# Designing a minibinder against Rab11B

Target, the small GTPase Rab11B from Mycena indigotica: MSSQEQETRNIKICLVGDLDVGKASLMRRFIDNVFDPTQRPTIGVGFAVRPLDIEGERIAAQIFTRPSSGRFLLGSFYYNAWSICLVYDISKRRSFSSIESTWLREVAENMPGSDRESPIPVRLYLIGNKSDREAQREVSTEEGAELAARCNMIFTETSALDGSGVEDFFMTLFTQICRDASPESTS

Starting binder, a three-helix design of 68 residues: SNKEEIEKEKEDSKEYLRNVMKHVPDDKMAELMLQDIEEYYEEVPEPYKDMAEELIELLKELIEKQKQ

Computed backbone of the complex, before any changes:
């Protein structure tokens, strides 16, 4: 390989939300969509890395999910995150209510401070996920979009069940981060 | 049972620490993890204190291994 191989940039994002809204399933769906056997993802409890090539830049896309129960590791969980994805289940109204009552508050309390190395603000995404084939929708698309607009979040809906929307969402997210991380080149 | 849930959470947390330290080593992240667990130890009920102690010891071992 070349002696001047392009350095891989580590880009971390975090997924938060109530237990059983499908955070791990979303992560799994994204990392299972790898076709290049030489760039296999790393998978662990609450953590995955998928190598990506985005607009000529090689990155290690790091996806962290909240462990199912503890509040420990909160400082380290949010450390150096470029984006935070707040996830609810469209069939579970309580998980949608928790976005404002719990998760946005936790993010505000633990968001990376002014001393982080990235010069850009952390972007927030709101994900309305479908995690149960048989469950009826309880939260309309319009309700999700309205919350996202009110709280300055970027809204999407996905299905961890069949994977629809998942690849496109994460690729769009990481592409935006790569563009933000190079502000001098995108003026 | 509650004991089984605590044991599973302990083992999941240990695996999480090992994976993070192995695949995304970062001295500042390691410092923050140790600080987080020490703060957790001071706040948790007794069934969770043993878990916090084990996580602290594991993390110190992983940090030391990174220096070698």
């Amino acid at each position: 390989m070349s002696s001047q191989e392009q350095e891989t940039r580590n880009i971390k994002i975090c997924l938060v939300g109530d237990l059983d809204v499908g955070k791990a399933s979303l992560m799994r769906r994204f990392i299972d969509n790898v076709f290049d056997p030489t760039q296999r993802p790393t998978i662990g409890v609450g953590f995955a890395v998928r190598p990506l090539d985005i607009e000529g830049e090689r990155i290690a896309a790091q996806i962290f999910t909240r462990p199912s129960s503890g509040r420990f590791l909160l400082g380290s969980f949010y450390y150096n995150a470029w984006s935070i994805c707040l996830v609810y289940d469209i069939s579970k109204r309580r998980s949608f209510s928790s976005i404002e009552s719990t998760w946005l508050r936790e993010v505000a309390e633990n968001m990376p401070g002014s001393d982080r190395e990235s010069p850009i603000p952390v972007r927030l995404y709101l994900i309305g996920n479908k995690s149960d084939r048989e469950a009826q929708r309880e939260v309309s698309t319009e309700e999700g979009a309205e919350l996202a607009a009110r709280c300055n979040m970027i809204f999407t809906e996905t299905s961890a069940l069949d994977g629809s929307g998942v690849e496109d969402f994460f690729m769009t997210l990481f592409t935006q981060i790569c563009r933000d991380a190079s502000p001098e080149s995108t003026s | 049972s509650n004991k089984e849930e605590i044991e599973k959470e302990k083992e999941d947390s240990k695996e999480y620490l090992r994976n993070v330290m192995k695949h995304v080593p970062d001295d500042k992240m390691a410092e923050l993890m140790l600080q987080d667990i020490e703060e957790y130890y001071e706040e948790v009920p007794e069934p969770y204190k043993d878990m916090a102690e084990e996580l602290i010891e594991l993390l110190k071992e992983l940090i030391e291994k990174q220096k070698q």

The site on the target combines a strand surface bearing F47, Q62 and F64, loops carrying V45, F72, L73 and Y79, and a short helix that includes G75 and S76. Binder helix 1 lies over the strands, helix 2 runs from target Y79 to F72, and helix 3 also reaches F72. Every structure and outcome here is predicted, and none rests on a binding measurement.

## Helix 2 and the loop leading into it

Trial 1 makes L32V in helix 2, and the modelled interface deteriorates. Binder L32 rests against target S76 and Y79, whereas the valine variant cannot be placed reliably. Valine is shorter and less suited to a helix, and either property could be responsible. The starting sequence remains the working design.

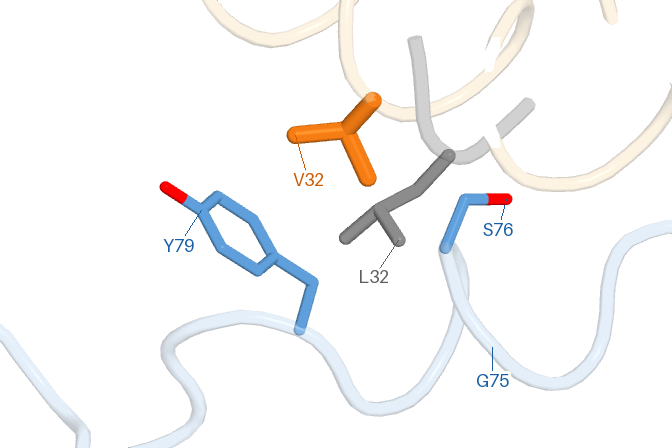
L32V beside target G75, S76 and Y79, with the old side chain in gray, the new one in orange and target residues in blue. In every panel, a dashed line is a polar contact in that particular model; the text goes by what most predictions agree on, which may be fewer bonds.

Trial 2, M29L in the same helix, scores above the working design. Methionine touches target F64, S76 and Y79, while leucine keeps only S76 and Y79. Added contact therefore does not explain the gain, though the less flexible leucine may settle more readily into this space. M29L is carried forward.

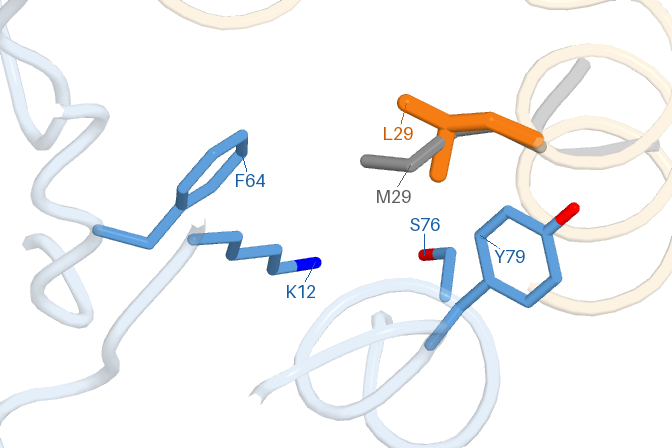
M29L with target K12, F64, S76 and Y79.

Trial 3 pairs D26L in the loop with K28M in helix 2 and scores far below the working design. Both original residues lie against target Y79, and the variant has no dependable pose. Replacing two charged side chains with nonpolar ones may be unsuitable at this edge of the site, but their effects cannot be separated.

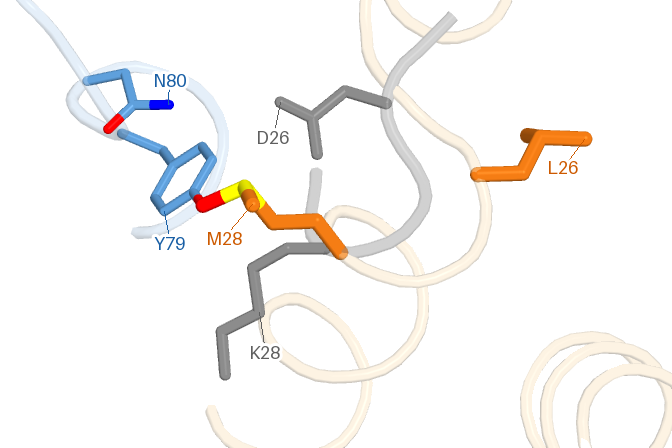
D26L and K28M near target Y79 and N80.

With the loop edit V24N in trial 4, the modelled interface improves. Valine's packing against target F47 and Q62 gives way to a hydrogen bond from asparagine to Q62. Binder N19 also gains contact with target F47, and binder H23 with target V49. An amide probably partners glutamine better than a nonpolar side chain does. V24N joins the working design.

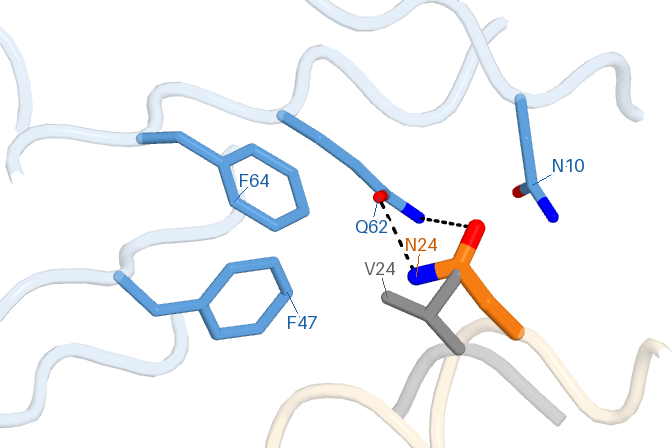
V24N among target N10, F47, Q62 and F64.

Trial 5, L29Y, scores about level with the working design. Leucine touches target S76 and Y79; tyrosine lies against F64 and Y79 and hydrogen-bonds to target K12 and the Y79 backbone. Binder N24 and D27 gain hydrogen bonds too, but binder M33 loses target S76 and binder Y40 loses target F72. These changes may cancel, and leucine stays.

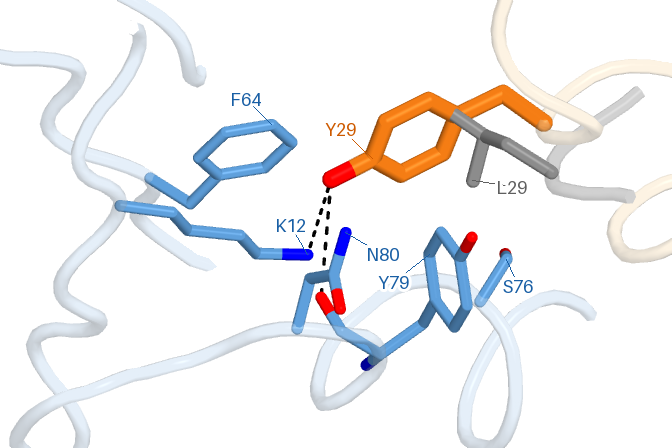
L29Y with target K12, F64, S76, Y79 and N80.

In trial 6, I37L in helix 2 leaves the modelled interface about as good as before. Isoleucine meets target F72 and L73, and leucine meets only F72. The position seems to tolerate either branching pattern, and I37 is retained.

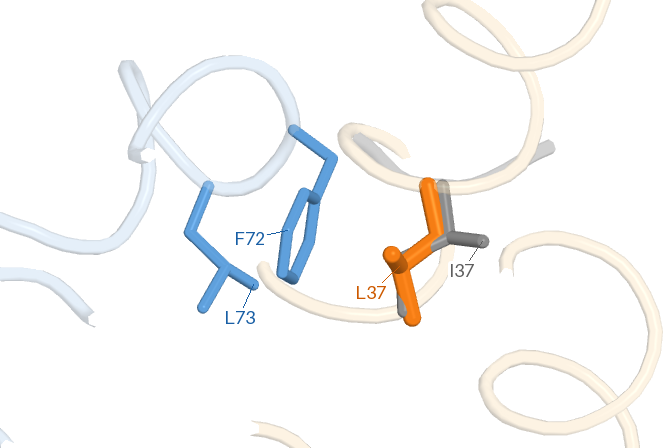
I37L next to target F72 and L73.

Trial 7 introduces D36L in helix 2, and the modelled interface deteriorates sharply. Aspartate touches target L73 and G75 and hydrogen-bonds to the backbone of G75 and S76, as well as to the S76 side chain. A carboxylate suits the exposed backbone amides at the start of a helix. Leucine cannot accept these bonds, which likely explains why no convincing pose emerges.

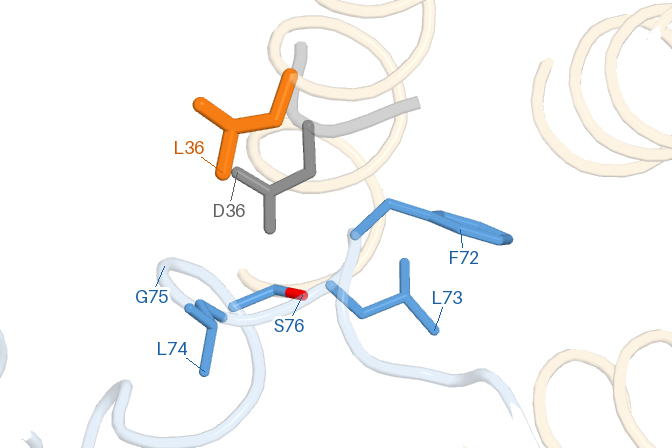
D36L laid onto the earlier design's pose, with target F72, L73, L74, G75 and S76.

## The flanks at target Y79 and F72

Trial 8 combines D26W with Y40M and falls far below the working design. Binder D26, which now hydrogen-bonds to target Y79, becomes a tryptophan with no stable contact. In helix 2, binder Y40 rests on target F72, while methionine only grazes target R71. Binder L29, L32 and M33 all lose target S76, and gains such as a salt bridge from binder E9 to target R71 evidently do not compensate. Neither edit is tested alone.

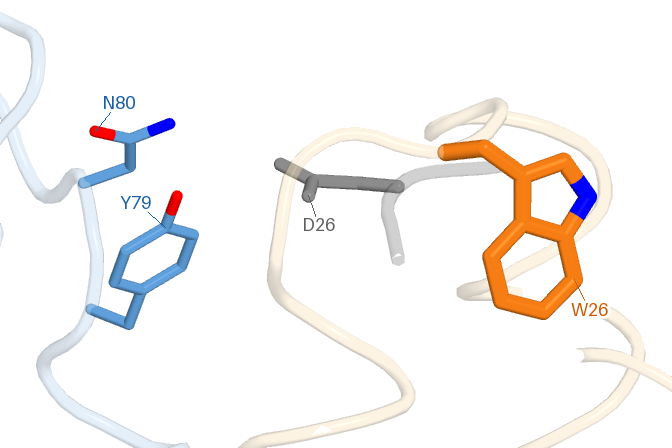
D26W near target Y79 and N80.

Trial 9, L32S with Y40F, also scores far below the working design. The original residues cover target S76, Y79 and F72, but the variant's placement is uncertain. Phenylalanine keeps the aromatic ring, whereas serine removes most of leucine's nonpolar surface. The L32V result makes position 32 a plausible cause, without clearing Y40F.

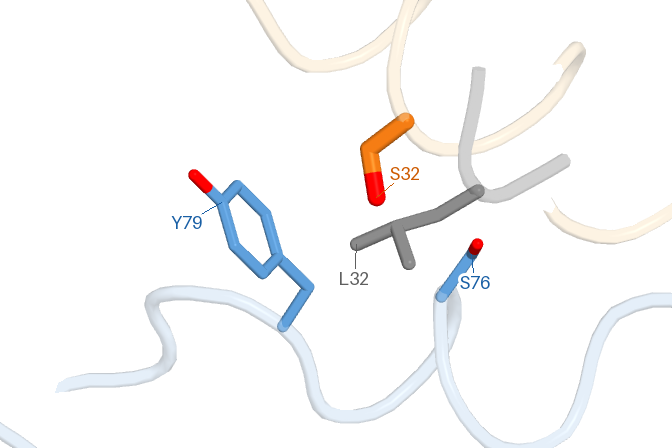
L32S beside target S76 and Y79.

Trial 10 makes D26I alone, and the modelled interface deteriorates greatly. Aspartate's hydrogen bond and packing with target Y79 disappear, and isoleucine finds no lasting partner, although binder V44 gains contact with target F72. This suggests that the loop needs its polar link to the tyrosine.

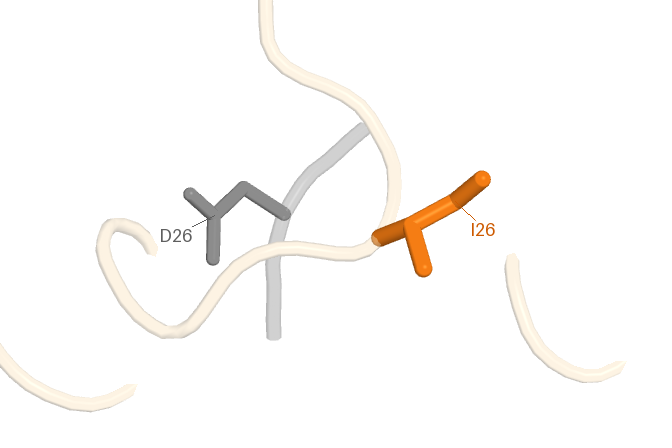
D26I, with the old binder laid onto the new pose and no target residue close enough to draw.

## Helix 1 and the adjoining loop

H23R, in trial 11, scores far below the working design. At the end of helix 1, histidine sits against target T42, F47 and V49, and its backbone hydrogen-bonds to target N10. The arginine variant yields no trustworthy pose. A compact ring probably fits this largely nonpolar patch better than a long, charged chain.

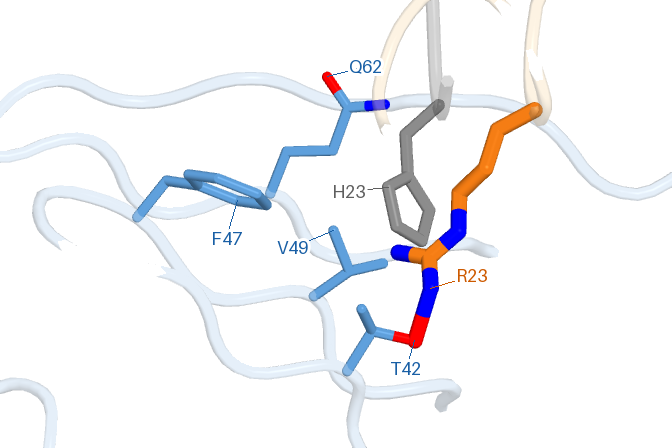
H23R with target T42, F47, V49 and Q62.

Trial 12 places E15P within helix 1, and the modelled interface deteriorates severely. Glutamate only brushes target G44 and V45, so proline's lack of contact seems a small loss in itself. However, neighbouring binder Y16 loses target L73, while binder V44 gains target F72. Proline lacks the backbone hydrogen that a helix needs and may distort this stretch.

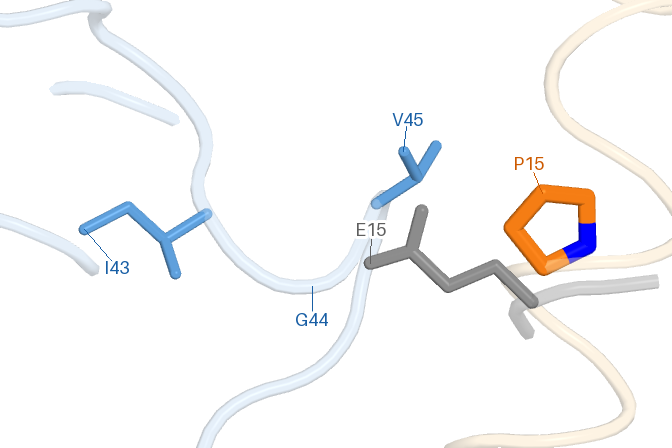
E15P near target I43, G44 and V45.

Trial 13, Y16K, scores below the working design. Tyrosine spans target G46, F47, F64, P67 and L73. Lysine keeps G46 and F47 and hydrogen-bonds to the target V45 backbone. The binder shifts, gaining contacts with target R40 and I43, while binder H23 leaves target F47 and binder L55 leaves target F72. The broad aromatic ring appears to hold the binder in position.

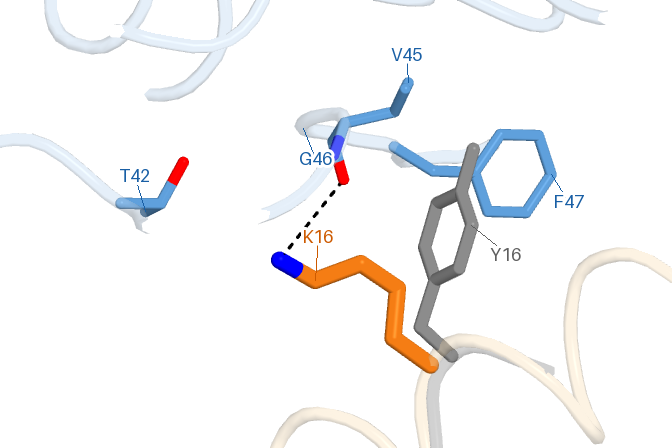
Y16K with target T42, V45, G46 and F47, the old binder laid onto the new pose.

In trial 14, the loop takes D26V and the modelled interface deteriorates. Valine makes no persistent contact in place of aspartate's bond to target Y79. Binder H23 gains a backbone hydrogen bond to target Q62, and binder Y40 reaches target R71. The setback is smaller than with isoleucine, but again points to the lost polar link.

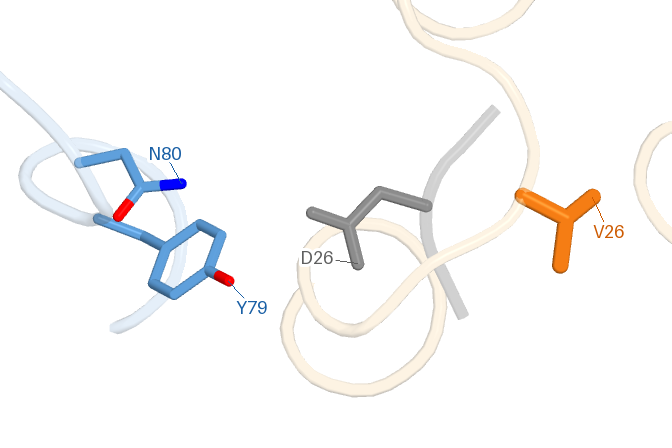
D26V near target Y79 and N80.

Trial 15 combines S13I in helix 1 with L59Q in helix 3, and the modelled interface improves. Serine scarcely reaches target P67 and S69, whereas isoleucine nestles against P67, S68 and F72. Binder position 59 has no regular target contact before or after. Hydrogen bonds form from binder E9 to target S68 and from the binder H23 backbone to target Q62, though binder I37 loses target F72. Added nonpolar packing at position 13 is a plausible explanation, but neither edit is isolated. Both enter the working design.

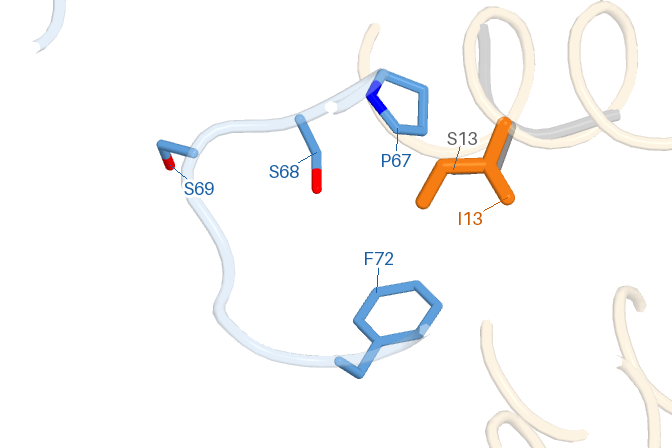
S13I among target P67, S68, S69 and F72.

## Helix 3 and the loop before it

Trial 16, V44A in the loop with Y48R in helix 3, scores far below the working design. Neither original residue consistently touches the target, yet the variant cannot be positioned with confidence. Direct contacts do not explain the result.

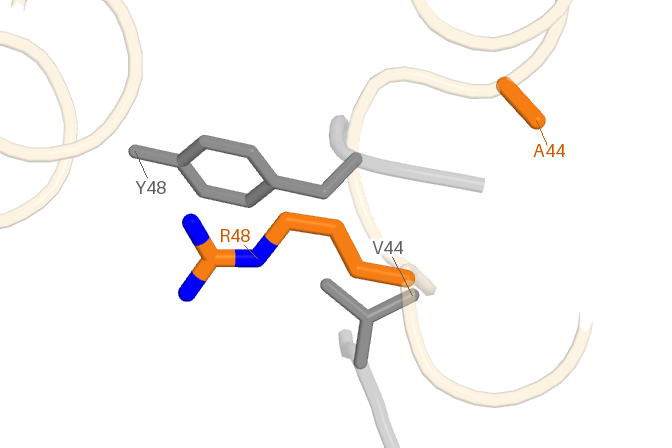
V44A and Y48R laid onto the earlier design's pose, with no target residue close enough to draw.

Trial 17 tests Y48R alone, and the modelled interface again deteriorates sharply, leaving no reliable pose. This edit is thus sufficient for a large loss without V44A. Since binder Y48 has no stable target contact, its ring may instead support the arrangement of the binder's own helices.

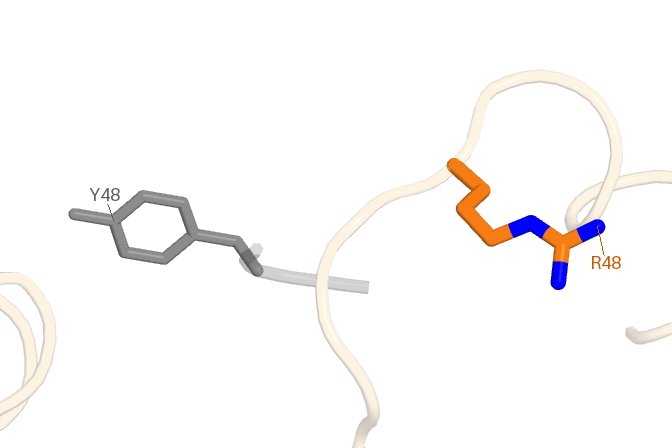
Y48R laid onto the earlier design's pose, with no target residue in drawing range.

Trial 18, P47E near the start of helix 3, scores about the same as the working design. Neither side chain maintains contact with the target. Binder E9 loses its hydrogen bond to target S68 and binder I13 its packing there, suggesting that these contacts are dispensable. P47 stays.

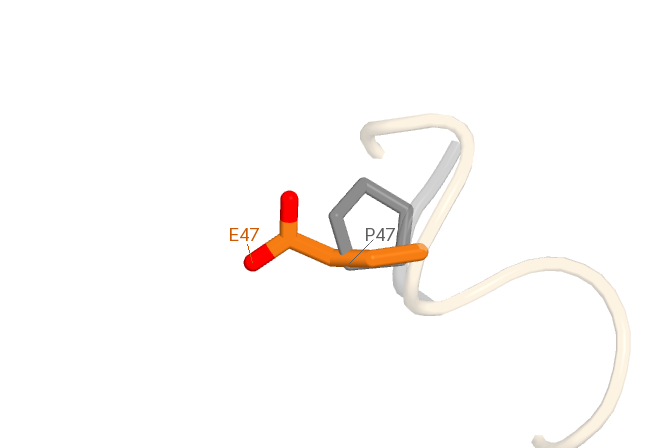
P47E, with no target residue near enough to show.

## The whole interface

The best design carries S13I, V24N, M29L and L59Q. It scores far above the starting design, and its interface is predicted with confidence.

Final sequence: SNKEEIEKEKEDIKEYLRNVMKHNPDDKLAELMLQDIEEYYEEVPEPYKDMAEELIELQKELIEKQKQ

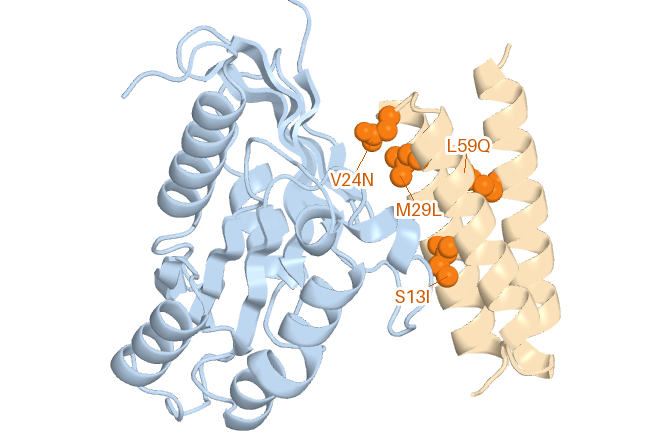
The final complex, with the target in pale blue, the binder in pale orange and side chains that differ from the start as orange spheres.

Along binder helix 1, the predictions favor an aromatic Y16 over target F47, F64 and L73, and a compact H23 against target F47 and V49. Nonpolar I13, tested only together with Q59, extends this surface to target P67 and F72. In helix 2, they favor leucines at 29 and 32 against target S76 and Y79. The preferred polar anchors are binder N24 for target Q62, binder D26 for target Y79, and binder D36 for the target backbone at G75 and S76.

The predictions argue against nonpolar replacements at binder positions 26 and 36, long positive side chains at 16 and 23, a smaller residue at 32, and proline in the middle of helix 1. They also favor keeping binder Y48 over arginine, even though it lies outside the contact surface.